Target, the ubiquitin and WLM domain-containing metalloprotease SPCC1442.07c of Schizosaccharomyces pombe (possibly a single domain): GSIYTFNELVVLDYPHKDRALRYLERLRDDTGIKKIMDSHRWTVPLLSEMDPAEHTRHDSKTLGLNHNQGAHIELRLRTDRYDGFRDYKTVKSTLIHQLTHNVHGEHDSSFWELFRQLTKEADAADLL

Starting nanobody, numbered sequentially along the chain shown: EVQLVESGGGLVQAGGSLRLSCVASGITLRKNIMAWYRQPPGNERDWVATIYRSVKIYADSVKGRFTVSRDNAKNTLYLQMNSLEPEDTATYYCWDARRRIWGQGTLVTVSS

Predicted starting complex, target first:
């Protein structure tokens, strides 16, 4: 298999954690995601579930984070700590957004240009 | 109120070992994403290792030589550094992803 992938998938210990793990596996194995990872030669050591609960910060709406230019990416998969899960297309788009941070730290014009490019690459791969 | 305090740095010869500690107060480390970073003199901070629950990941430059671990009873994060090289000379920081806080750092100097 390709070394341009997500090496470790980690989910939180909430009900339906097997579904949360399968969600991360689906993202890892997504044809579009695999294509952009391979094309850009990205390896992400850790992809993990972000806690869905209201946290102490005003960014409770944050859907993902990229630590250290792709060493660790977090994704909010759920709407609650029980059985609510977010829409796949939204989470996939969030992942592409986080992968864009491998190259651009700030949301400037270069960031958004790359984000649009990656989205097009992923979409094109899905059609084939 | 929330603090991370690193210790264990010092001067060591190449090939030697050191164990760094990071004691947390005001937070519980058990379920947090915790990391070690280092800042070589005159350079940016570089990621070294991350621990989350049982998962441990390492930068390529330290893989096989460094081990991150956690003692939940002592609320302490550790970095065991073996086979040290002069390029490992840096100020080492622990970091808590949830609160996004840094410790004060502990200096490691590796002489040839």

All structures and outcomes here come from computational predictions of the binding interface, and none has been measured.

## Mutant 1: A97N/R99Q

Is there any binding benefit from A97N/R99Q, in the binder's CDR3?

None: the pair is a predicted liability relative to the starting design, the current lead. Binder A97 only grazes target H67, and binder R99 grazes target R57. With two amides in their place, the nanobody cannot be placed reliably, and such faint contacts do not explain why.

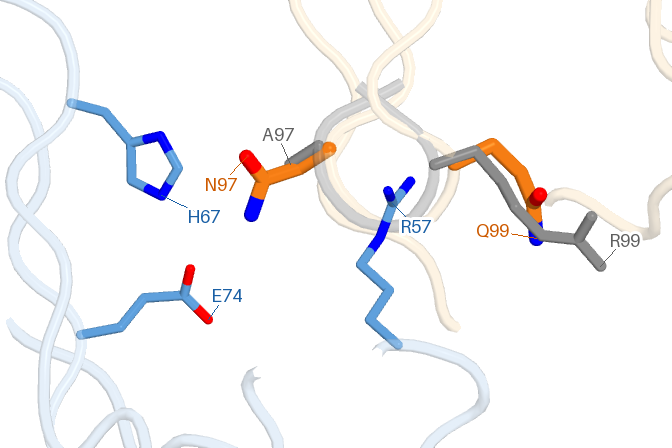
A97N/R99Q is laid onto the lead's pose, with old side chains in gray, new ones in orange, and target R57, H67 and E74 in blue. Here and below, any dashes link polar atoms that lie close in one sampled model; the text counts only contacts that most of the models share.

## Mutant 2: R99L

Is R99L good or bad news for binding?

Bad news: predicted binding suffers. Leucine removes a positive charge near target R57, which might seem helpful, yet no dependable pose emerges. The arginine's slight contact offers no explanation.

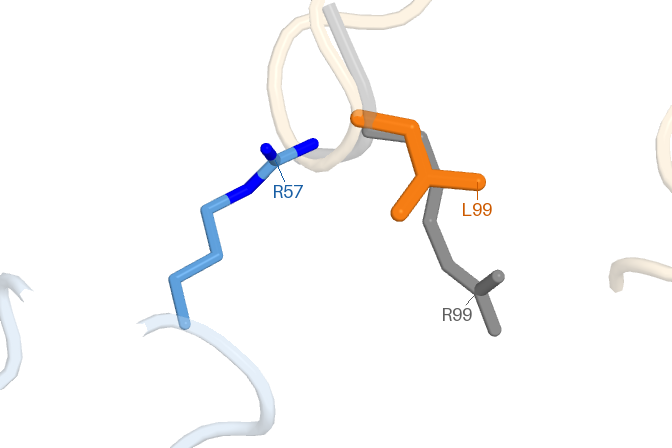
R99L is overlaid on the lead's pose beside target R57.

## Mutant 3: R53H/I57L

How would R53H/I57L, in CDR2, change engagement with the target?

It weakens modelled engagement. Binder R53 brushes target L12 and D13, while binder I57 rests against target P45 and L46. The mutant's placement is uncertain. Losing charge near D13 or moving a branch point in the hydrophobic contact could each be responsible.

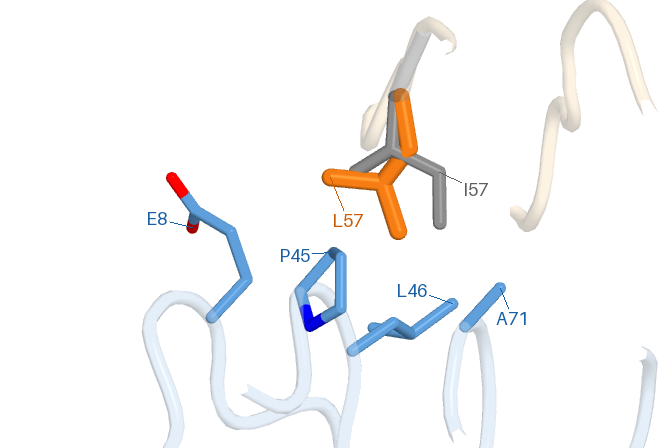
I57L is superimposed on the lead's pose with target E8, P45, L46 and A71.

## Mutant 4: V55P

What is the expected effect of V55P, in CDR2?

It is expected to diminish binding. Valine lies against target E8, whereas the proline mutant finds no convincing position. Proline restricts the backbone and lacks an amide hydrogen, so it may distort the loop.

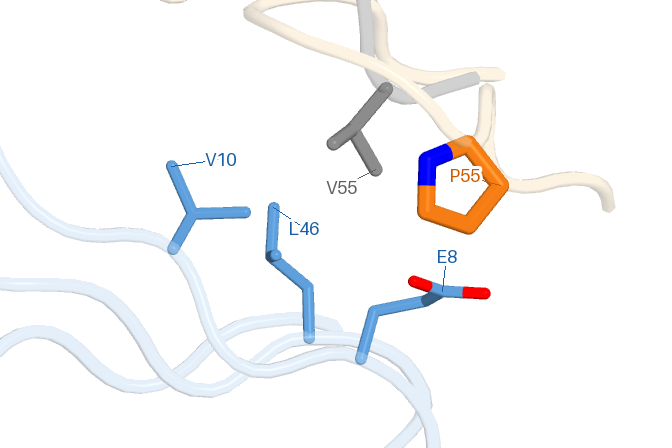
V55P is laid onto the lead's pose near target E8, V10 and L46.

## Mutant 5: I57L/R100S

Is I57L/R100S a help, a hindrance or neither?

A predicted hindrance. In the current lead, I57 meets target P45 and L46, and R100 in CDR3 leans on target L65. Serine probably lacks that reach, but the new contacts are unresolved. Both mutants carrying I57L fare worse, though neither isolates it.

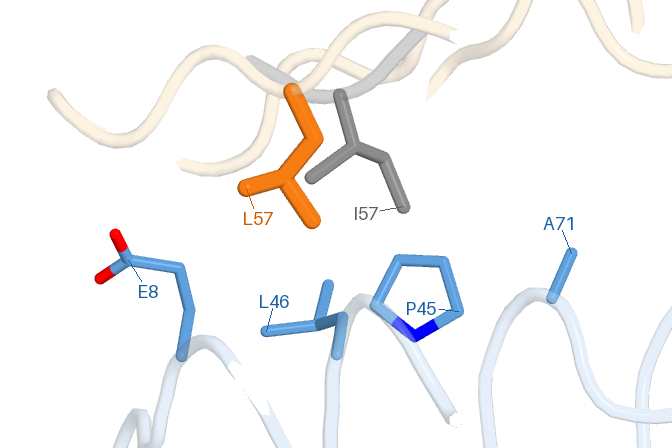
I57L is shown with target E8, P45, L46 and A71.

## Mutant 6: I57V/A97S

Does binding gain anything from I57V/A97S?

Yes, there is a predicted benefit, and this becomes the current lead. Valine keeps isoleucine's branching next to the backbone but is shorter, and its target partners change from P45 and L46 to E8 and P45. Binder position 97 trades a glancing contact with target H67 for one with D51.

The nanobody also shifts: its W47 meets target P45, its T50 meets target L46, and its R53 forms a salt bridge with target D13. This reseating may explain the gain, which cannot be assigned to either mutation alone.

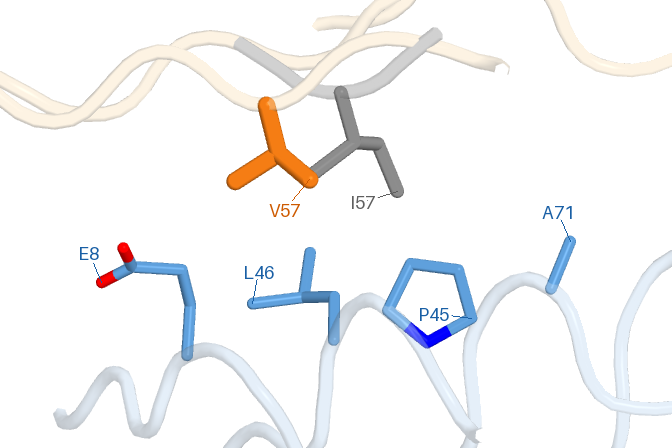
I57V is shown among target E8, P45, L46 and A71.

## Mutant 7: Y52H/S97G

Does Y52H/S97G bring good or bad news?

Very bad news: predicted binding falls steeply. Y52, in CDR2, covers the hydrophobic target residues V10 and L12, while binder S97 hardly reaches target D51. The mutant has no trustworthy pose. The smaller, more polar histidine may cover that patch poorly, and glycine may loosen CDR3.

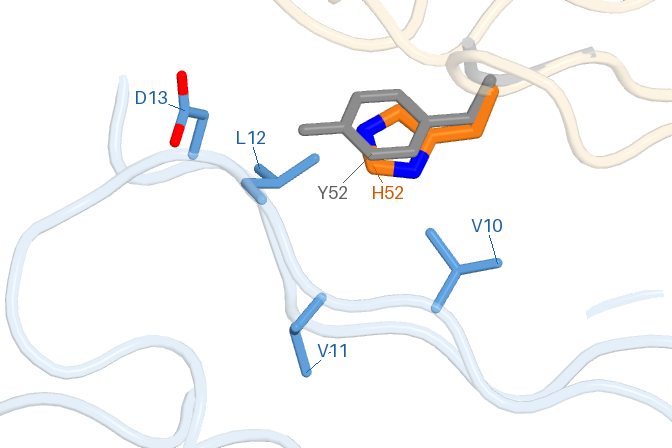
Y52H is overlaid on the lead's pose with target V10, V11, L12 and D13.

## Mutant 8: Y52R

How does Y52R alter engagement?

It greatly weakens predicted engagement, leaving no clear binding arrangement. Although target D13 is nearby, a flexible, charged arginine seems a poor substitute for an aromatic ring over target V10 and L12.

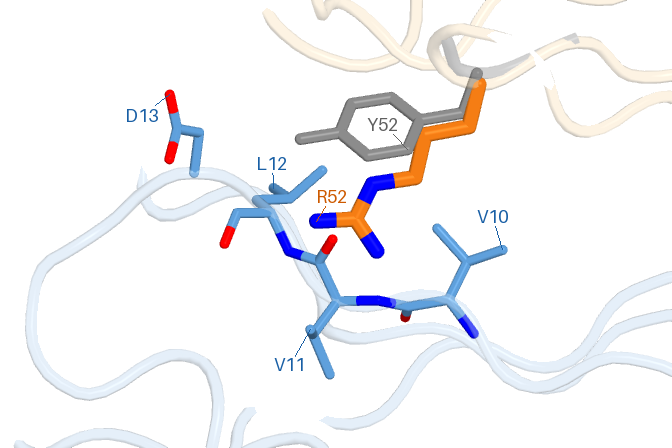
Y52R is laid onto the lead's pose beside target V10, V11, L12 and D13.

## Mutant 9: R100P

What should be expected of R100P, in CDR3?

It is expected to diminish binding sharply. Binder R100 now both touches target L65 and forms a salt bridge with target E74. The proline mutant cannot be positioned with confidence, plausibly because it lacks that reach and charge and also constrains the loop.

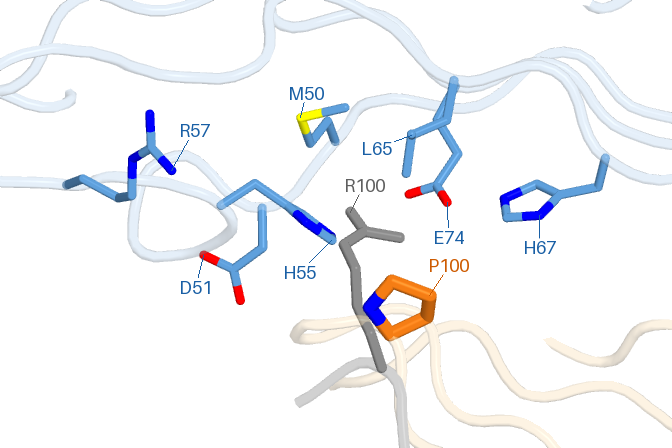
R100P is shown with nearby target residues, including H55, L65, H67 and E74.

## Mutant 10: N32V

What is the verdict on N32V, in CDR1: help, hindrance or neither?

A large predicted help, and it joins the current lead. Asparagine has no consistent target contact, and valine only skims target D51, so direct contacts do not explain the gain. Valine might favor a useful loop shape beside binder I33, but that is conjecture.

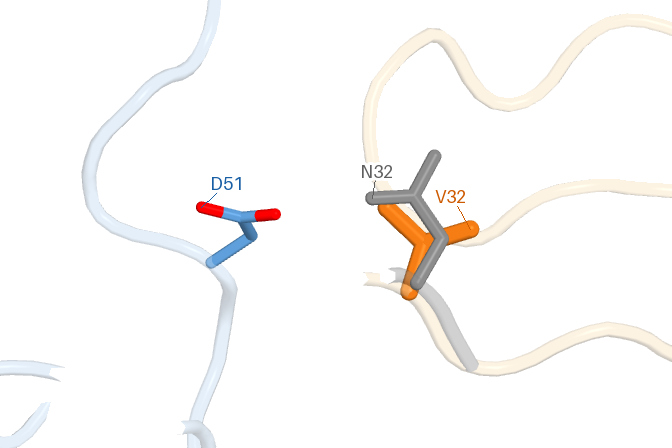
N32V is shown near target D51.

## Mutant 11: W95T/R99H

Is there any binding benefit from W95T/R99H, in CDR3?

Yes, a predicted benefit, and both mutations are carried forward. Binder W95 sits against target H67 and H72, whereas threonine makes no lasting contact. Binder R99 presses on target H55, which histidine merely brushes. Both positions lose contact, so local packing does not account for the result. Smaller side chains may let the rest of CDR3 settle better.

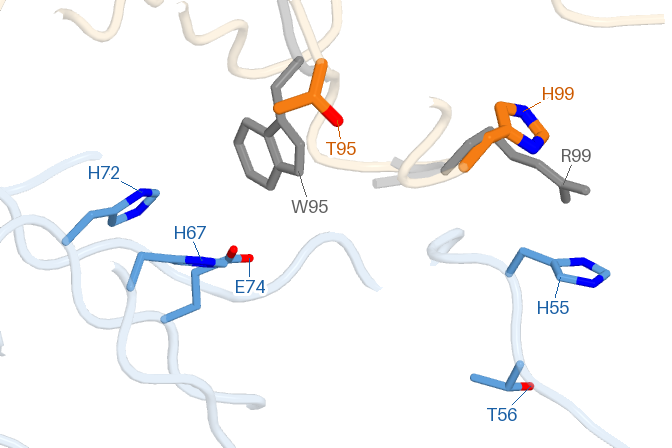
W95T/R99H is shown with target H55, T56, H67, H72 and E74.

## Mutant 12: Y52F/H99R

Is Y52F/H99R good or bad news for binding?

Bad news: computed binding suffers greatly. Phenylalanine, lacking tyrosine's hydroxyl, keeps target V10 and L12 and adds S48, while the restored arginine loses histidine's light touch on target H55.

The pose moves, taking binder I33 off target V10 and L12 and binder T50 off target L46. Binder I33 now meets target E74, and binder R98 gains packing with target E54 and a salt bridge to E74. These additions apparently cannot repay the lost hydrophobic contacts, though either mutation could cause the move.

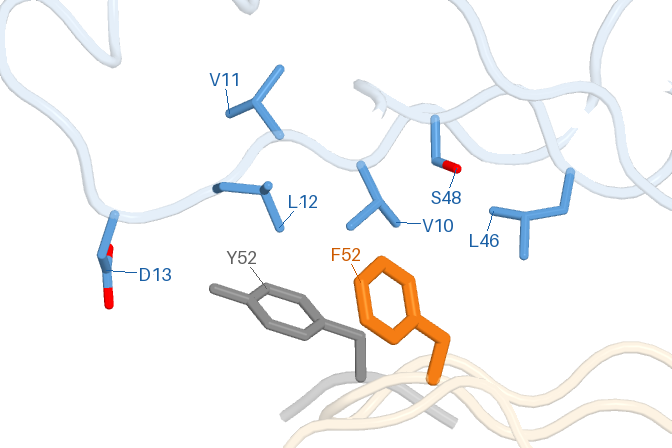
Y52F is shown with surrounding target residues, including V10, L12, L46 and S48.

## Mutant 13: S97G/R98Y

How would S97G/R98Y, in CDR3, change engagement?

It greatly weakens modelled engagement. Binder S97 only grazes target D51, E54 and E74, but binder R98 is deeply involved. It hydrogen-bonds to target Y14, lies against D51 and A53, forms a salt bridge with D51, and shares a backbone-to-backbone hydrogen bond with H55.

No reliable pose is found for the mutant. Tyrosine cannot supply the salt bridge, a likely cost, although glycine may contribute too.

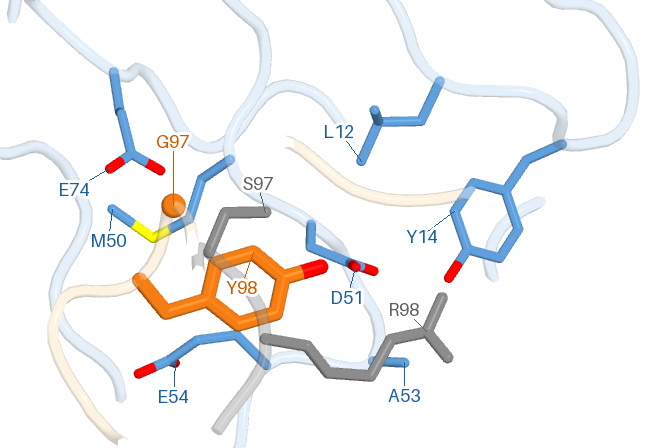
S97G/R98Y is overlaid on the lead's pose with target residues including Y14, D51, A53 and E54.

## Mutant 14: I33T

What is the expected effect of I33T, in CDR1?

Binding is expected to drop substantially. Isoleucine nestles against target V10, L12 and H72, and with threonine the placement becomes uncertain. Both branch next to the backbone, so the loss suggests that this patch needs isoleucine's nonpolar bulk.

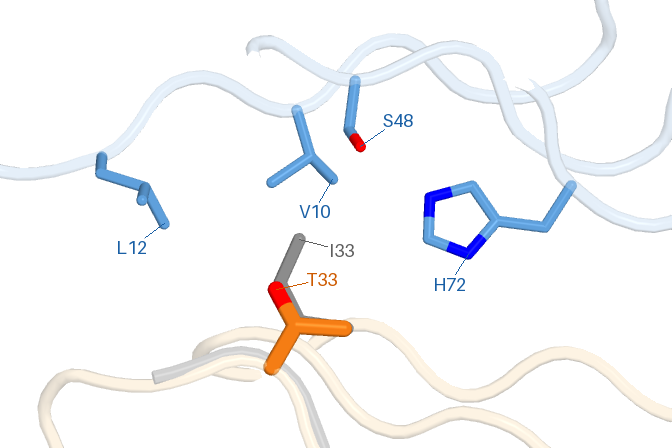
I33T is superimposed on the lead's pose with target V10, L12, S48 and H72.

## Mutant 15: Y52H/R53Q

Does Y52H/R53Q, in CDR2, help, hinder or do neither?

It is a major predicted hindrance. Histidine retains target V10 but loses L12. Glutamine replaces arginine's now faint contact with target D13 by touching V10 and hydrogen-bonding to the V11 backbone.

As the nanobody shifts, its S97 gains a backbone hydrogen bond with target H67 and its R98 meets target L65. However, binder I33 again leaves target V10 and L12, and binder T50 leaves target L46. New hydrogen bonds seem a poor exchange for that packing.

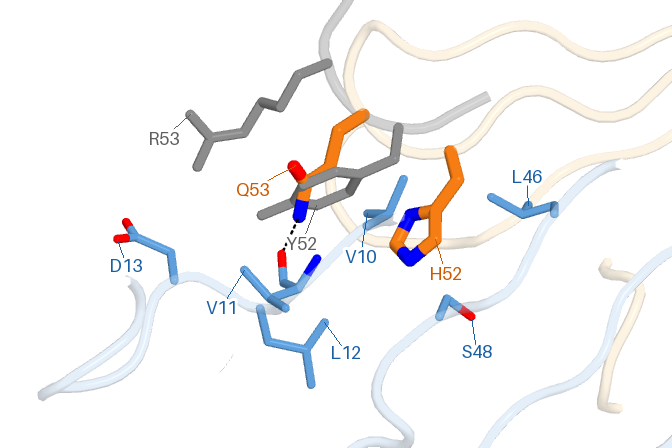
Y52H/R53Q is shown with target V10, V11, L12, D13, L46 and S48.

## Mutant 16: V57P/R100Y

Does V57P/R100Y offer any binding benefit?

None: it is a severe predicted liability. In the current lead, V57 contacts target E8 and L46, while R100 lies along target E54 and forms salt bridges with E54 and E74. The mutant's contacts cannot be established. Tyrosine removes the charge that suits those glutamates, and proline may disturb CDR2.

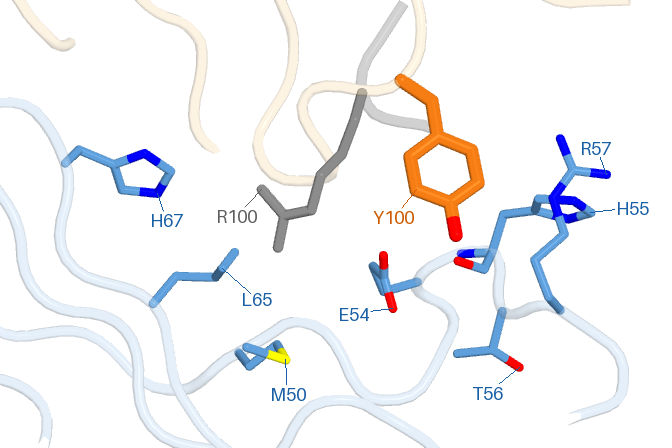
R100Y is laid onto the lead's pose among target residues including E54, H55, L65 and H67.

## Mutant 17: V55N/S97Y

Is the news good or bad for V55N/S97Y?

Bad: predicted binding is far weaker, with no well-defined pose. Binder V55 rests on target E8 and V10, and binder S97 sits at the edge of target D51, E54 and E74. Asparagine may be too polar for the first site, or tyrosine too bulky for the second.

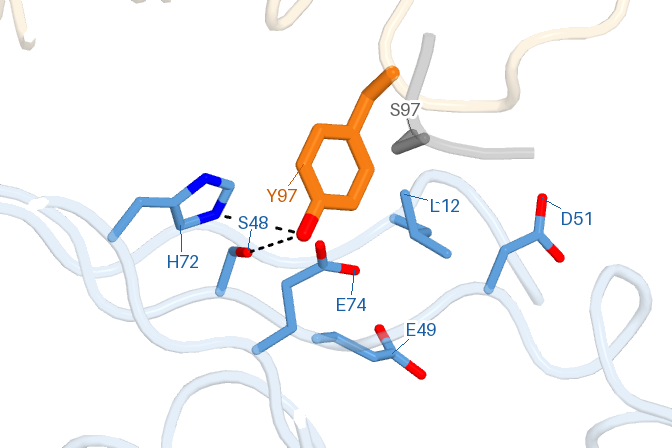
S97Y is shown with target L12, S48, E49, D51, H72 and E74.

## Mutant 18: Y52M/V57W

How does Y52M/V57W, in CDR2, affect engagement?

Computed engagement weakens greatly, and the orientation is left in doubt. Methionine is hydrophobic but lacks the flat ring covering target V10 and L12. Tryptophan may crowd target E8 and L46, where valine fits. The two effects cannot be separated.

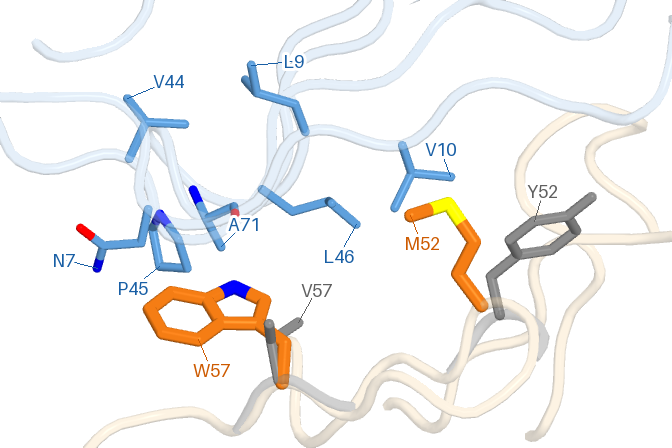
Y52M/V57W is overlaid on the lead's pose with target residues including V10, P45 and L46.

## Mutant 19: T50F/Y52R

What effect is expected from T50F/Y52R, in CDR2?

It is expected to diminish binding markedly. Binder T50 touches target L46 and binder Y52 covers target V10 and L12, but the mutant yields no credible arrangement. Y52R alone is very costly in an earlier lead, so this says little about whether phenylalanine fits at position 50.

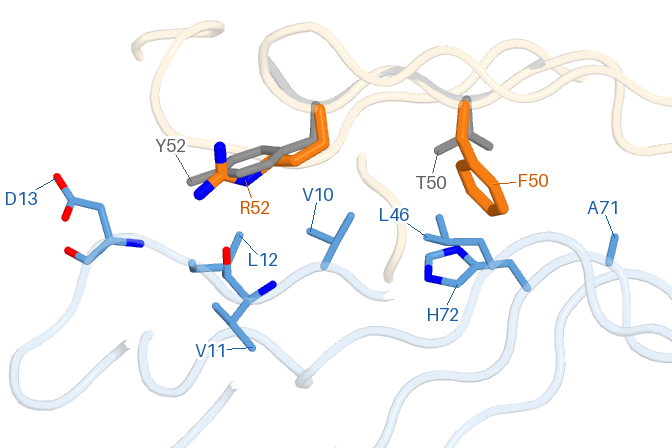
T50F/Y52R is laid onto the lead's pose with target residues including V10, L12, L46 and H72.

## What the predictions favor

The best design overall is mutant 11, which carries N32V/I57V/W95T/A97S/R99H. Its interface is modelled with confidence, and it is predicted to bind far better than the starting nanobody.

Final sequence: EVQLVESGGGLVQAGGSLRLSCVASGITLRKVIMAWYRQPPGNERDWVATIYRSVKVYADSVKGRFTVSRDNAKNTLYLQMNSLEPEDTATYYCTDSRHRIWGQGTLVTVSS

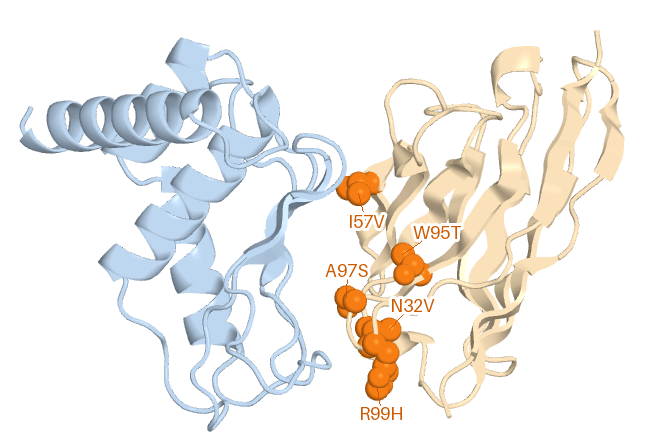
The final complex shows the target in pale blue and the binder in pale orange, with side chains that differ from the start as orange spheres.

The predictions favor a binder that covers the target's hydrophobic V10, L12 and L46. Binder I33 and Y52 share V10 and L12, with nonpolar bulk preferred at 33 and tyrosine at 52; every mutant replacing that tyrosine fares far worse. The binder's compact T50, V55 and V57 extend the packing across target L46, V10 and E8. Framework W47 lies against target P45, N68 and A71, with a backbone hydrogen bond to N68.

They also favor long, positive side chains facing the target's acidic residues: binder R98 pairs with target D51, and binder R100 with target E54 and E74. Valine is favored at binder position 32 despite little direct contact, while V57, T95, S97 and H99 have support only as parts of paired mutations.

On the binder, the predictions argue against proline at 55 or 100, threonine at 33, arginine at 52 and leucine at 99. Paired mutations suggest, less firmly, avoiding large aromatic residues at 57 and 97 or loss of the charge at 98. New polar contacts appear not to be worth having when they come at the expense of the packing made by I33 and T50.